# Nanobody design review: a Clostridiales FtsJ domain protein

The target is the ribosomal RNA methyltransferase FtsJ domain-containing protein from Clostridiales bacterium.

Target sequence: MTDIVALVKPQFEAGKGNVGKNGIVKDKKMHISILNKVYNYFIDNSLYINDITYSPITGGDGNIEYLIHVRKNKNINFEKNFNDKIKKTTYEAFDSLN

Starting nanobody, numbered sequentially: QVKLQESGGGLVQPGGSLRLSCASSVPVSSVKLIGWYRQAPGKQRELVAGIFSSGYPAYADSVKGRFTISRDDAKNTVFLQMNSLTTEDTAVYYCNALSKVGGKLLAYWGQGTQVTVSS

Predicted structure:
């Protein structure tokens, strides 16, 4: 069984024009968009997010980052409500770390 | 309110071992992620190792194969076994738990414990 833990760094996933002053991505909508792109990237490679959470520490520039557990088998509970789980994780991160 | 108490830090020679403990006021099996972060002088705090609520561990690349995180649900404690220590492992080690309190997933930090690896 293949298991991966990945650190998602929105500042490195955002397009050139979407990175704010000092390289910080502060837009919740942009974080949600990036996490959806990451989710679809893994799907395209037959890998599935089993769990996601925000990292309790920010990157060196103050960017909020996320930890994801990815595996070969689908997590039915995650897949059932993945949009809401991504949104909730993003909101929790911004509420906790600001 | 989640309270975390670290212990087990100290001075050790290169190649030595230490075991850190983090006692939690809440069930460690119920927290979203609980584990260890470290901050070396002049550096930013970084992940060392964590355990998801599922029990699956995550490790920083720099500690894989040398450090082992484990969880004792009966004692509400998380352990970090650190082997083959080098001077680059010198840091304050902090326990952190992401736990739901009042419907919100919040980060709680311990006070930190100093680990010093020196000849």
């Amino acid at each position: 069984m293949t298991d991966i833990v990945a650190l998602v760094k929105p500042q490195f996933e955002a397009g050139k024009g979407n990175v704010g002053k000092n390289g910080i991505v502060k837009d919740k909508k942009m974080h949600i968009s990036i996490l959806n792109k990451v989710y679809n990237y893994f799907i395209d490679n037959s890998l599935y997010i089993n769990d996601i959470t925000y990292s309790p520490i920010t990157g060196g520039d103050g960017n909020i980052e996320y930890l994801i557990h990815v595996r070969k088998n689908k997590n039915i509970n995650f897949e059932k409500n993945f949009n809401d789980k991504i949104k909730k994780t993003t909101y929790e991160a911004f509420d906790s770390l600001n | 309110q989640v309270k975390l108490q670290e212990s087990g830090g100290g001075l050790v020679q290169p190649g030595g071992s230490l075991r850190l403990s983090c006692a939690s006021s809440v069930p460690v099996s119920s927290v979203k992620l609980i584990g260890w972060y470290r901050q070396a002088p002049g550096k930013q705090r970084e992940l060392v190792a964590g355990i998801f609520s599922s029990g699956y561990p995550a490790y920083a690349d720099s500690v894989k194969g040398r450090f082992t995180i484990s969880r004792d649900d009966a004692k509400n404690t998380v352990f970090l076994q650190m082997n083959s220590l080098t001077t680059e492992d010198t840091a304050v080690y902090y326990c952190n738990a992401l736990s739901k309190v009042g419907g919100k997933l919040l980060a709680y930090w311990g006070q930190g414990t100093q680990v010093t690896v020196s000849s």

All structures and outcomes here come from computed predictions, not from measurements.

## The CDR loops along the target's strands

The first variant is K32Q+L98F. In the starting binder, K32 of CDR1 forms a salt bridge with target D51 and rests on T53, while L98 of CDR3 lies against target T53, Y54 and P56. The pair is predicted to weaken binding greatly, so the start remains the working design. No reliable pose emerges, leaving no contacts to explain the loss.

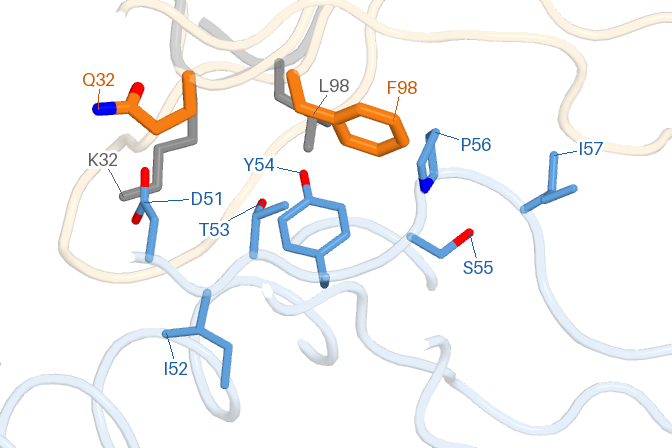
K32Q+L98F is overlaid on the earlier pose near target D51, T53, Y54 and P56, with old side chains gray, new ones orange and target residues blue. The close-ups each come from a single predicted structure, whose polar contacts are dashed; the text follows the consensus of the predictions, so the two can differ.

F52W+A58F changes CDR2, where F52 touches target V5, D51 and H69, and A58 reaches only V5. This is predicted to strengthen binding and becomes the working design. W52 spreads across target D51, I52, T53, L67, I68 and H69, and F58 meets both V5 and L67. The larger rings probably bury more strand surface, though their contributions cannot be separated.

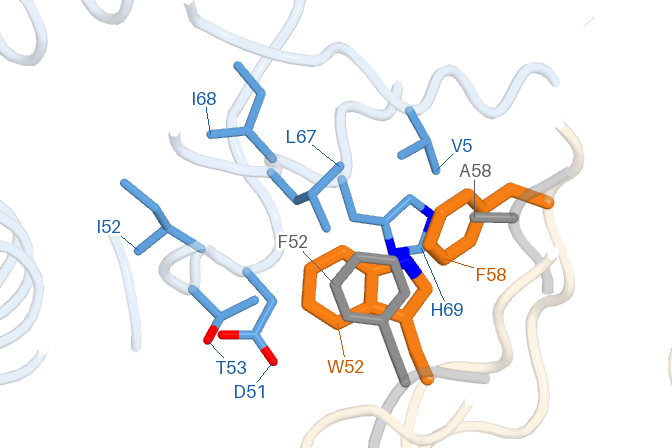
F52W+A58F is shown with target V5, D51 to T53 and L67 to H69.

## CDR3 between helix and strand

K100R+A107P alters a lysine near the similarly charged target K88 and an alanine with a backbone hydrogen bond to target Y54. Predicted binding strengthens, and both mutations carry forward. R100 remains near K88 but gains a salt bridge to target E92, while P107 loses the hydrogen bond and only grazes the surface. The new charge pair plausibly accounts for the gain, although proline may also stiffen the loop.

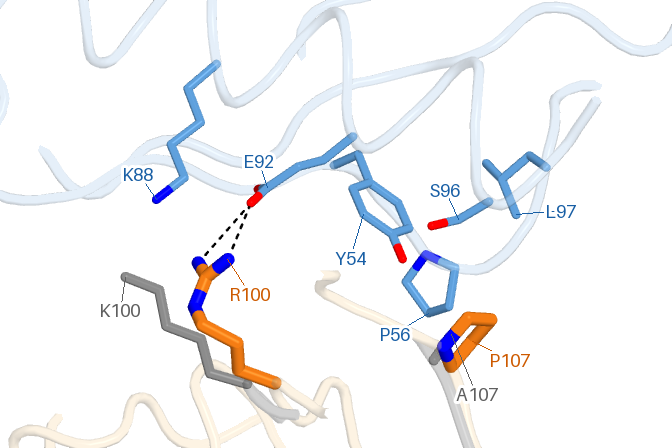
K100R+A107P is shown with target Y54, P56, K88 and E92.

F58V+L98T replaces the binder's ring on target V5 and L67 and its leucine on target T53, Y54 and P56. Binding is predicted to weaken sharply, and the variant is dropped. V58 retains only V5, and T98 only Y54, suggesting that these shorter side chains leave the interface underfilled.

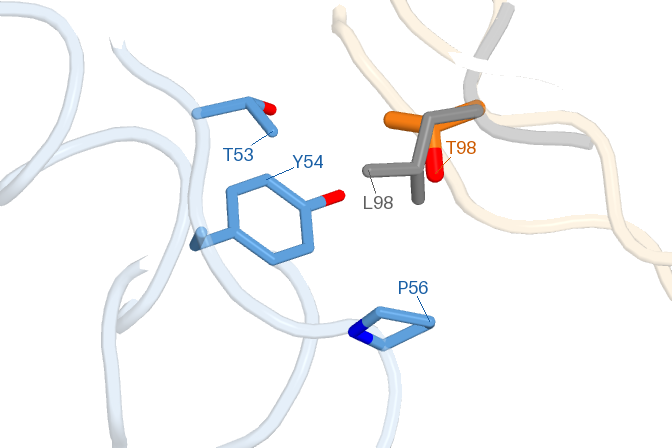
L98T is shown with target T53, Y54 and P56.

Y56N+L98S+R100G+L106M spans CDR2 and CDR3. Binder Y56 covers target D3, V5 and H69, L98 sits on the Y54 patch, R100 pairs with E92, and L106 skims Y54 and S96. The set is predicted to weaken binding considerably and is discarded. M106 settles against target S96, but N56 keeps only H69, S98 scarcely reaches T53, and G100 has no salt bridge. Several losses probably add up.

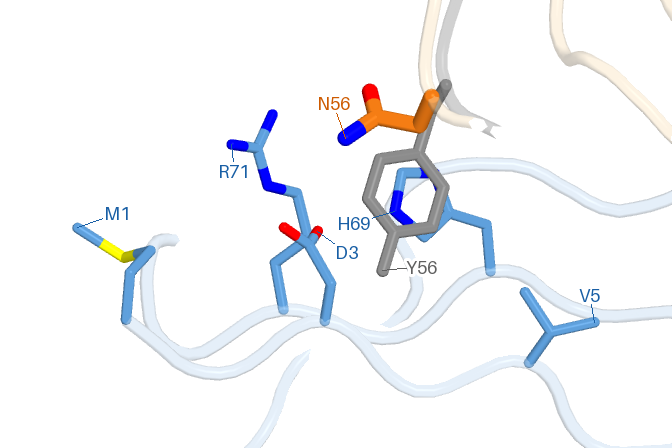
Y56N is shown with target D3, V5 and H69.

## CDR1 and CDR2 near the target's aspartates

K32L+Y56N+F58V+P107Y involves all three loops. Binder K32 pairs with target D51 and now also hydrogen-bonds to the I52 backbone, Y56 and F58 flank target V5, and P107 lies loosely near Y54. The prediction is much weaker binding, so the working design stands. Without a dependable pose, the cause stays open.

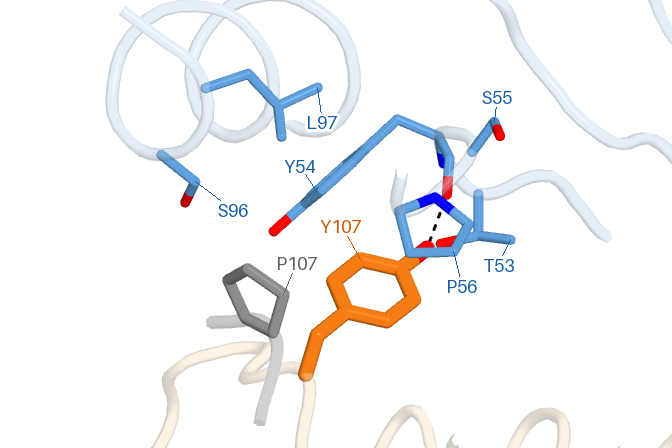
P107Y is shown with target Y54, P56, S96 and L97.

K32Y+Y56R exchanges the lysine on target D51, I52 and T53 and the tyrosine on target D3, V5 and H69. It is predicted to weaken binding markedly and is set aside. Y32 hydrogen-bonds to D51 and R56 forms a salt bridge with D3, but binder L33 and W52 lose packing around target D51 to T53. The new charge pair apparently cannot offset that disruption.

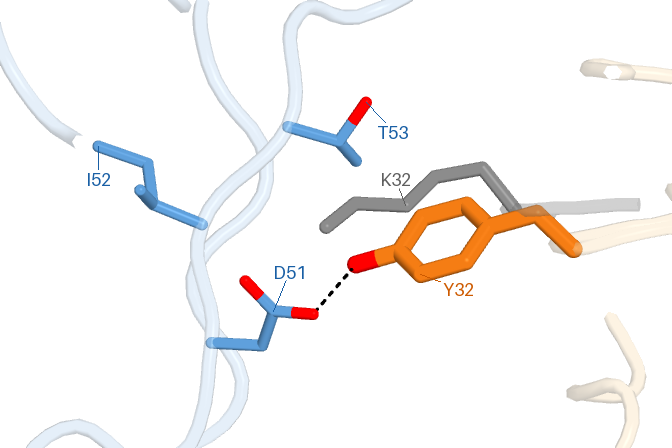
K32Y is shown with target D51, I52 and T53.

In I34T+Y56I+S99Y+L106P, only the old Y56 has firm contacts, with target D3, V5 and H69. Binder L106 brushes target Y54 and S96, and I34 and S99 have no lasting partner. Together the mutations are predicted to strengthen binding, and all enter the working design. I56 keeps D3 and H69, binder W52 picks up target V5, and L98 loses target P56. The other mutated positions gain no contacts, so the benefit is unexplained and may involve loop shape.

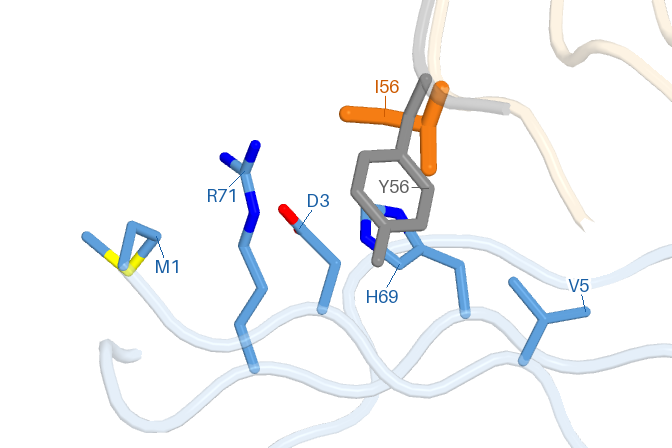
Y56I is shown with target D3, V5 and H69.

K32V+L33R changes CDR1 neighbours that both lean on target T53, with K32 also bonding to D51 and I52. Predicted binding weakens, and neither is kept. R33 hydrogen-bonds to target T53 and the Y54 backbone, while V32 hardly reaches T53. The new bonds seem insufficient to replace those of the lysine.

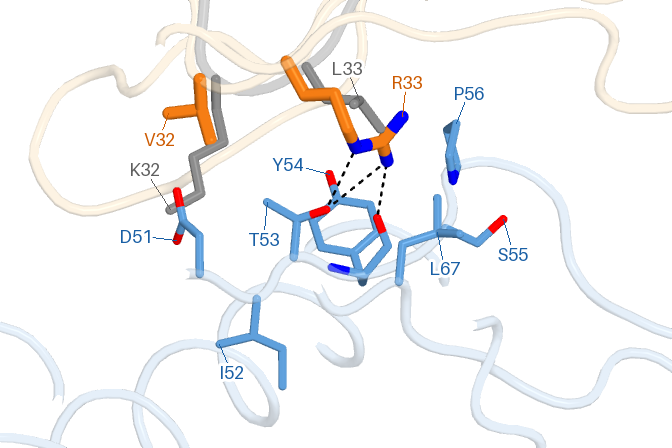
K32V+L33R is shown with target D51, I52, T53 and Y54.

## Target Y54, the helix face and the V5 patch

K32L+K104Y+L105V+P107Y replaces the binder's partner for target D51, along with K104 and P107, which lightly touch target D95 and the Y54 region respectively. Binder L105 makes backbone hydrogen bonds to target Y54 and S96 and nestles against Y54 and E92. The variant is predicted to weaken binding greatly and goes no further. Y107 gains packing and a hydrogen bond at Y54, but L32 disengages and V105 keeps only its Y54 bond. Those losses probably dominate.

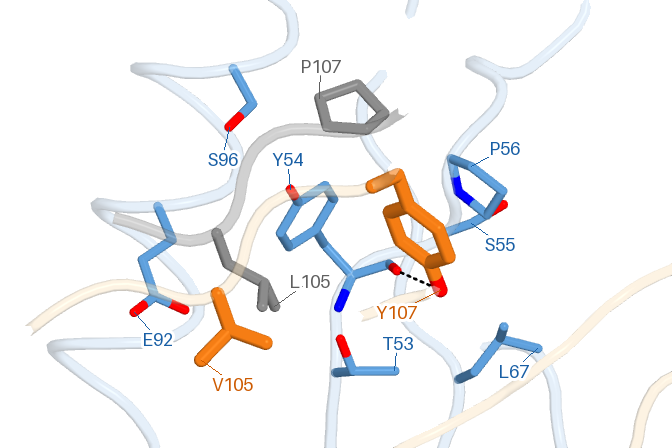
L105V+P107Y is shown with target Y54, P56, E92 and S96.

I56F+K104R alters the isoleucine on target D3 and H69 and the lysine just within reach of target D95. Predicted binding is essentially unchanged, and the working design stays. F56 adds target V5 and R104 forms a salt bridge with D95, while binder W52 loses target I68. A peripheral salt bridge may gain little over contact with water.

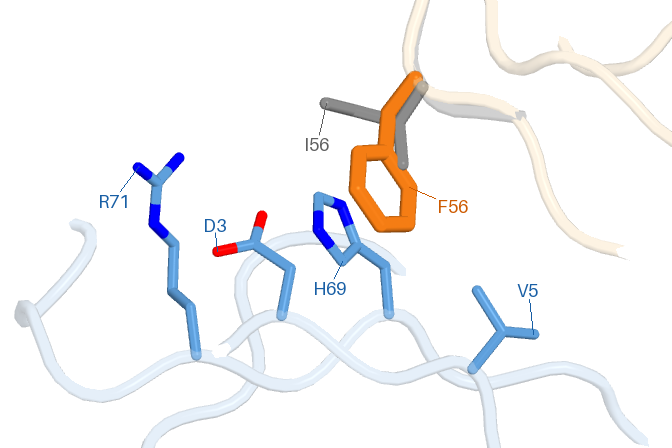
I56F is shown with target D3, V5 and H69.

G103S+L105T changes a glycine grazing target E92 and the leucine held against target Y54, E92 and S96. This is predicted to weaken binding and is not retained. T105 makes no stable contact and binder R100 loses its salt bridge, although V101 now meets target K88 and T89. CDR3 appears to shift, perhaps because a small polar residue cannot fill the leucine's place.

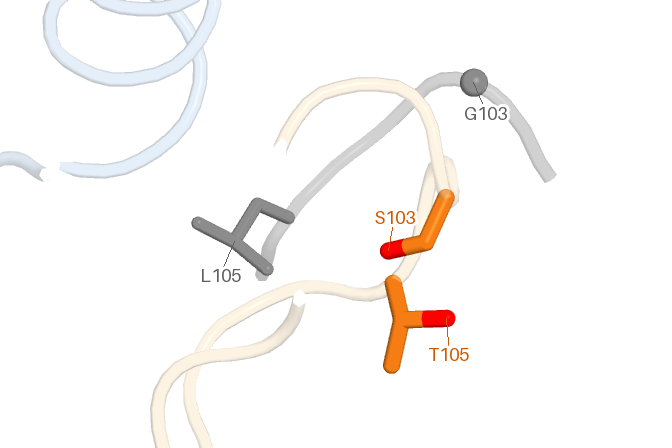
G103S+L105T is shown with the old binder overlaid on the new pose and no target residue near enough to draw.

F58Y+L98F enlarges the binder residues on target V5 and L67 and on target T53 and Y54. Much weaker binding is predicted, so both are dropped. Y58 keeps the same partners, but F98 trades T53 for P56, and binder L105 loses its packing against Y54. A ring at position 98 may crowd this patch, though a cost from the Y58 hydroxyl cannot be excluded.

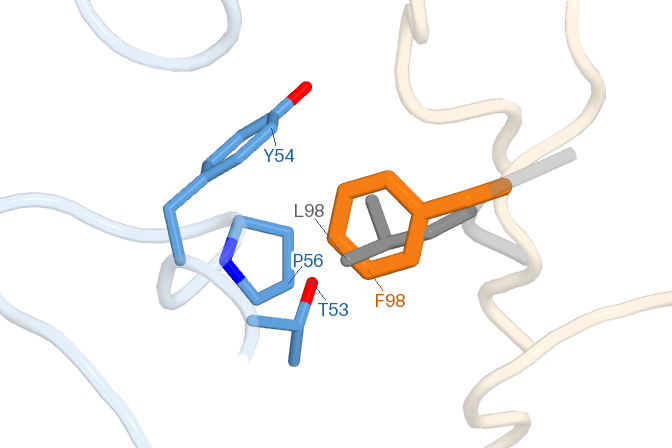
L98F is shown with target T53, Y54 and P56.

F58H+L98P+R100L+G103R alters those same two packing residues, plus the arginine paired with target E92 and the glycine near it. Predicted binding weakens steeply, leaving the working design in place. H58 loses target L67, P98 trades T53 for P56, L100 disengages, and R103 only skims E92. Binder L105 also loses Y54 and E92, suggesting a wider disturbance of CDR3.

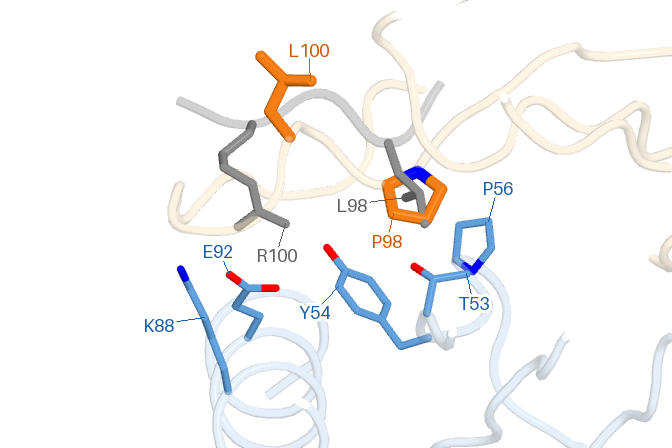
L98P+R100L is shown with target T53, Y54, P56, K88 and E92.

G103E+L105M revisits the glycine beside target E92 and the leucine on target Y54, E92 and S96. Binding is predicted to hold about steady, and the variant is not adopted. E103 has no persistent contact, while M105 reproduces the leucine's interactions, probably because it is similarly nonpolar and long enough to reach.

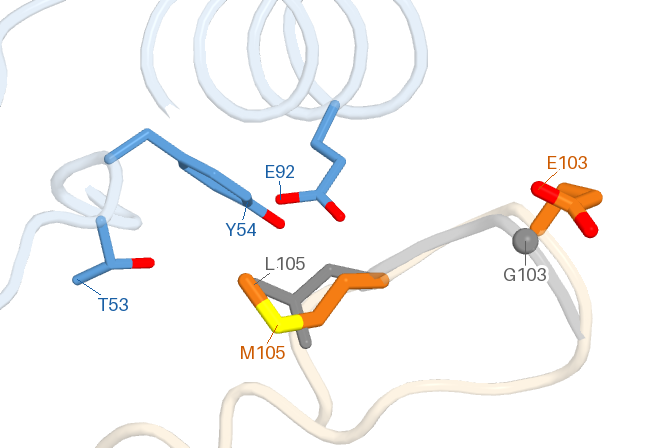
G103E+L105M is shown with target T53, Y54 and E92.

I56F+R100Y replaces the isoleucine on target D3 and H69 and the arginine between target K88 and E92. The prediction shows little change, so neither carries forward. F56 again adds target V5 as binder W52 loses I68. Y100 lies against K88 and E92 and hydrogen-bonds to E92, which may compensate for the missing salt bridge.

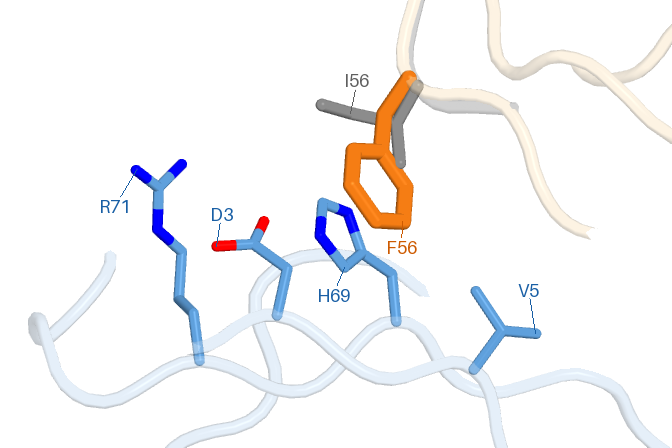
I56F is shown with target D3, V5, H69 and R71.

## The whole interface

The best design carries I34T+F52W+Y56I+A58F+S99Y+K100R+L106P+A107P. It is predicted to bind far more strongly than the start, with a confidently modelled interface.

Final sequence: QVKLQESGGGLVQPGGSLRLSCASSVPVSSVKLTGWYRQAPGKQRELVAGIWSSGIPFYADSVKGRFTISRDDAKNTVFLQMNSLTTEDTAVYYCNALYRVGGKLPPYWGQGTQVTVSS

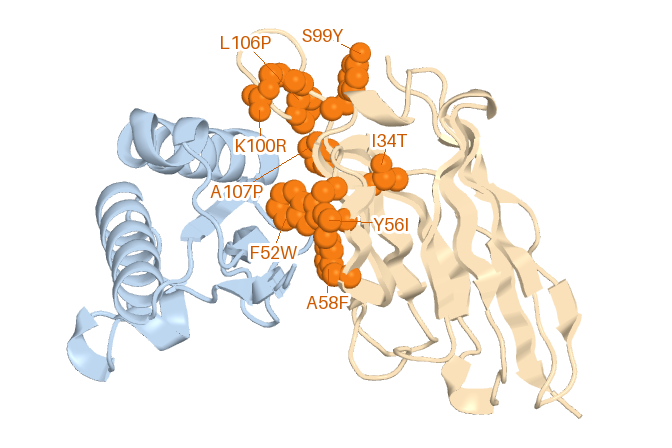
The final complex has the target in pale blue, the binder in pale orange and side chains that differ from the start as orange spheres.

Along the target's strands, the predictions favor a binder with lysine at 32 for D51 and the I52 backbone, large aromatics at 52 and 58 over the V5, L67 and H69 surface, and leucine at 98 on T53 and Y54. Toward the helix, they favor leucine or methionine at 105 and a residue at 100 that can bond to target E92, such as arginine or tyrosine. Binder position 56 accepts isoleucine or phenylalanine. Framework Y37, R45 and W109 cover the target's P56 and I57 loop and remain untested.

The predictions argue against replacing binder K32 or L98, shrinking F58, or placing a short branched residue at 105, even when new polar contacts appear elsewhere. Every variant combines mutations, so these preferences for individual positions remain inferences.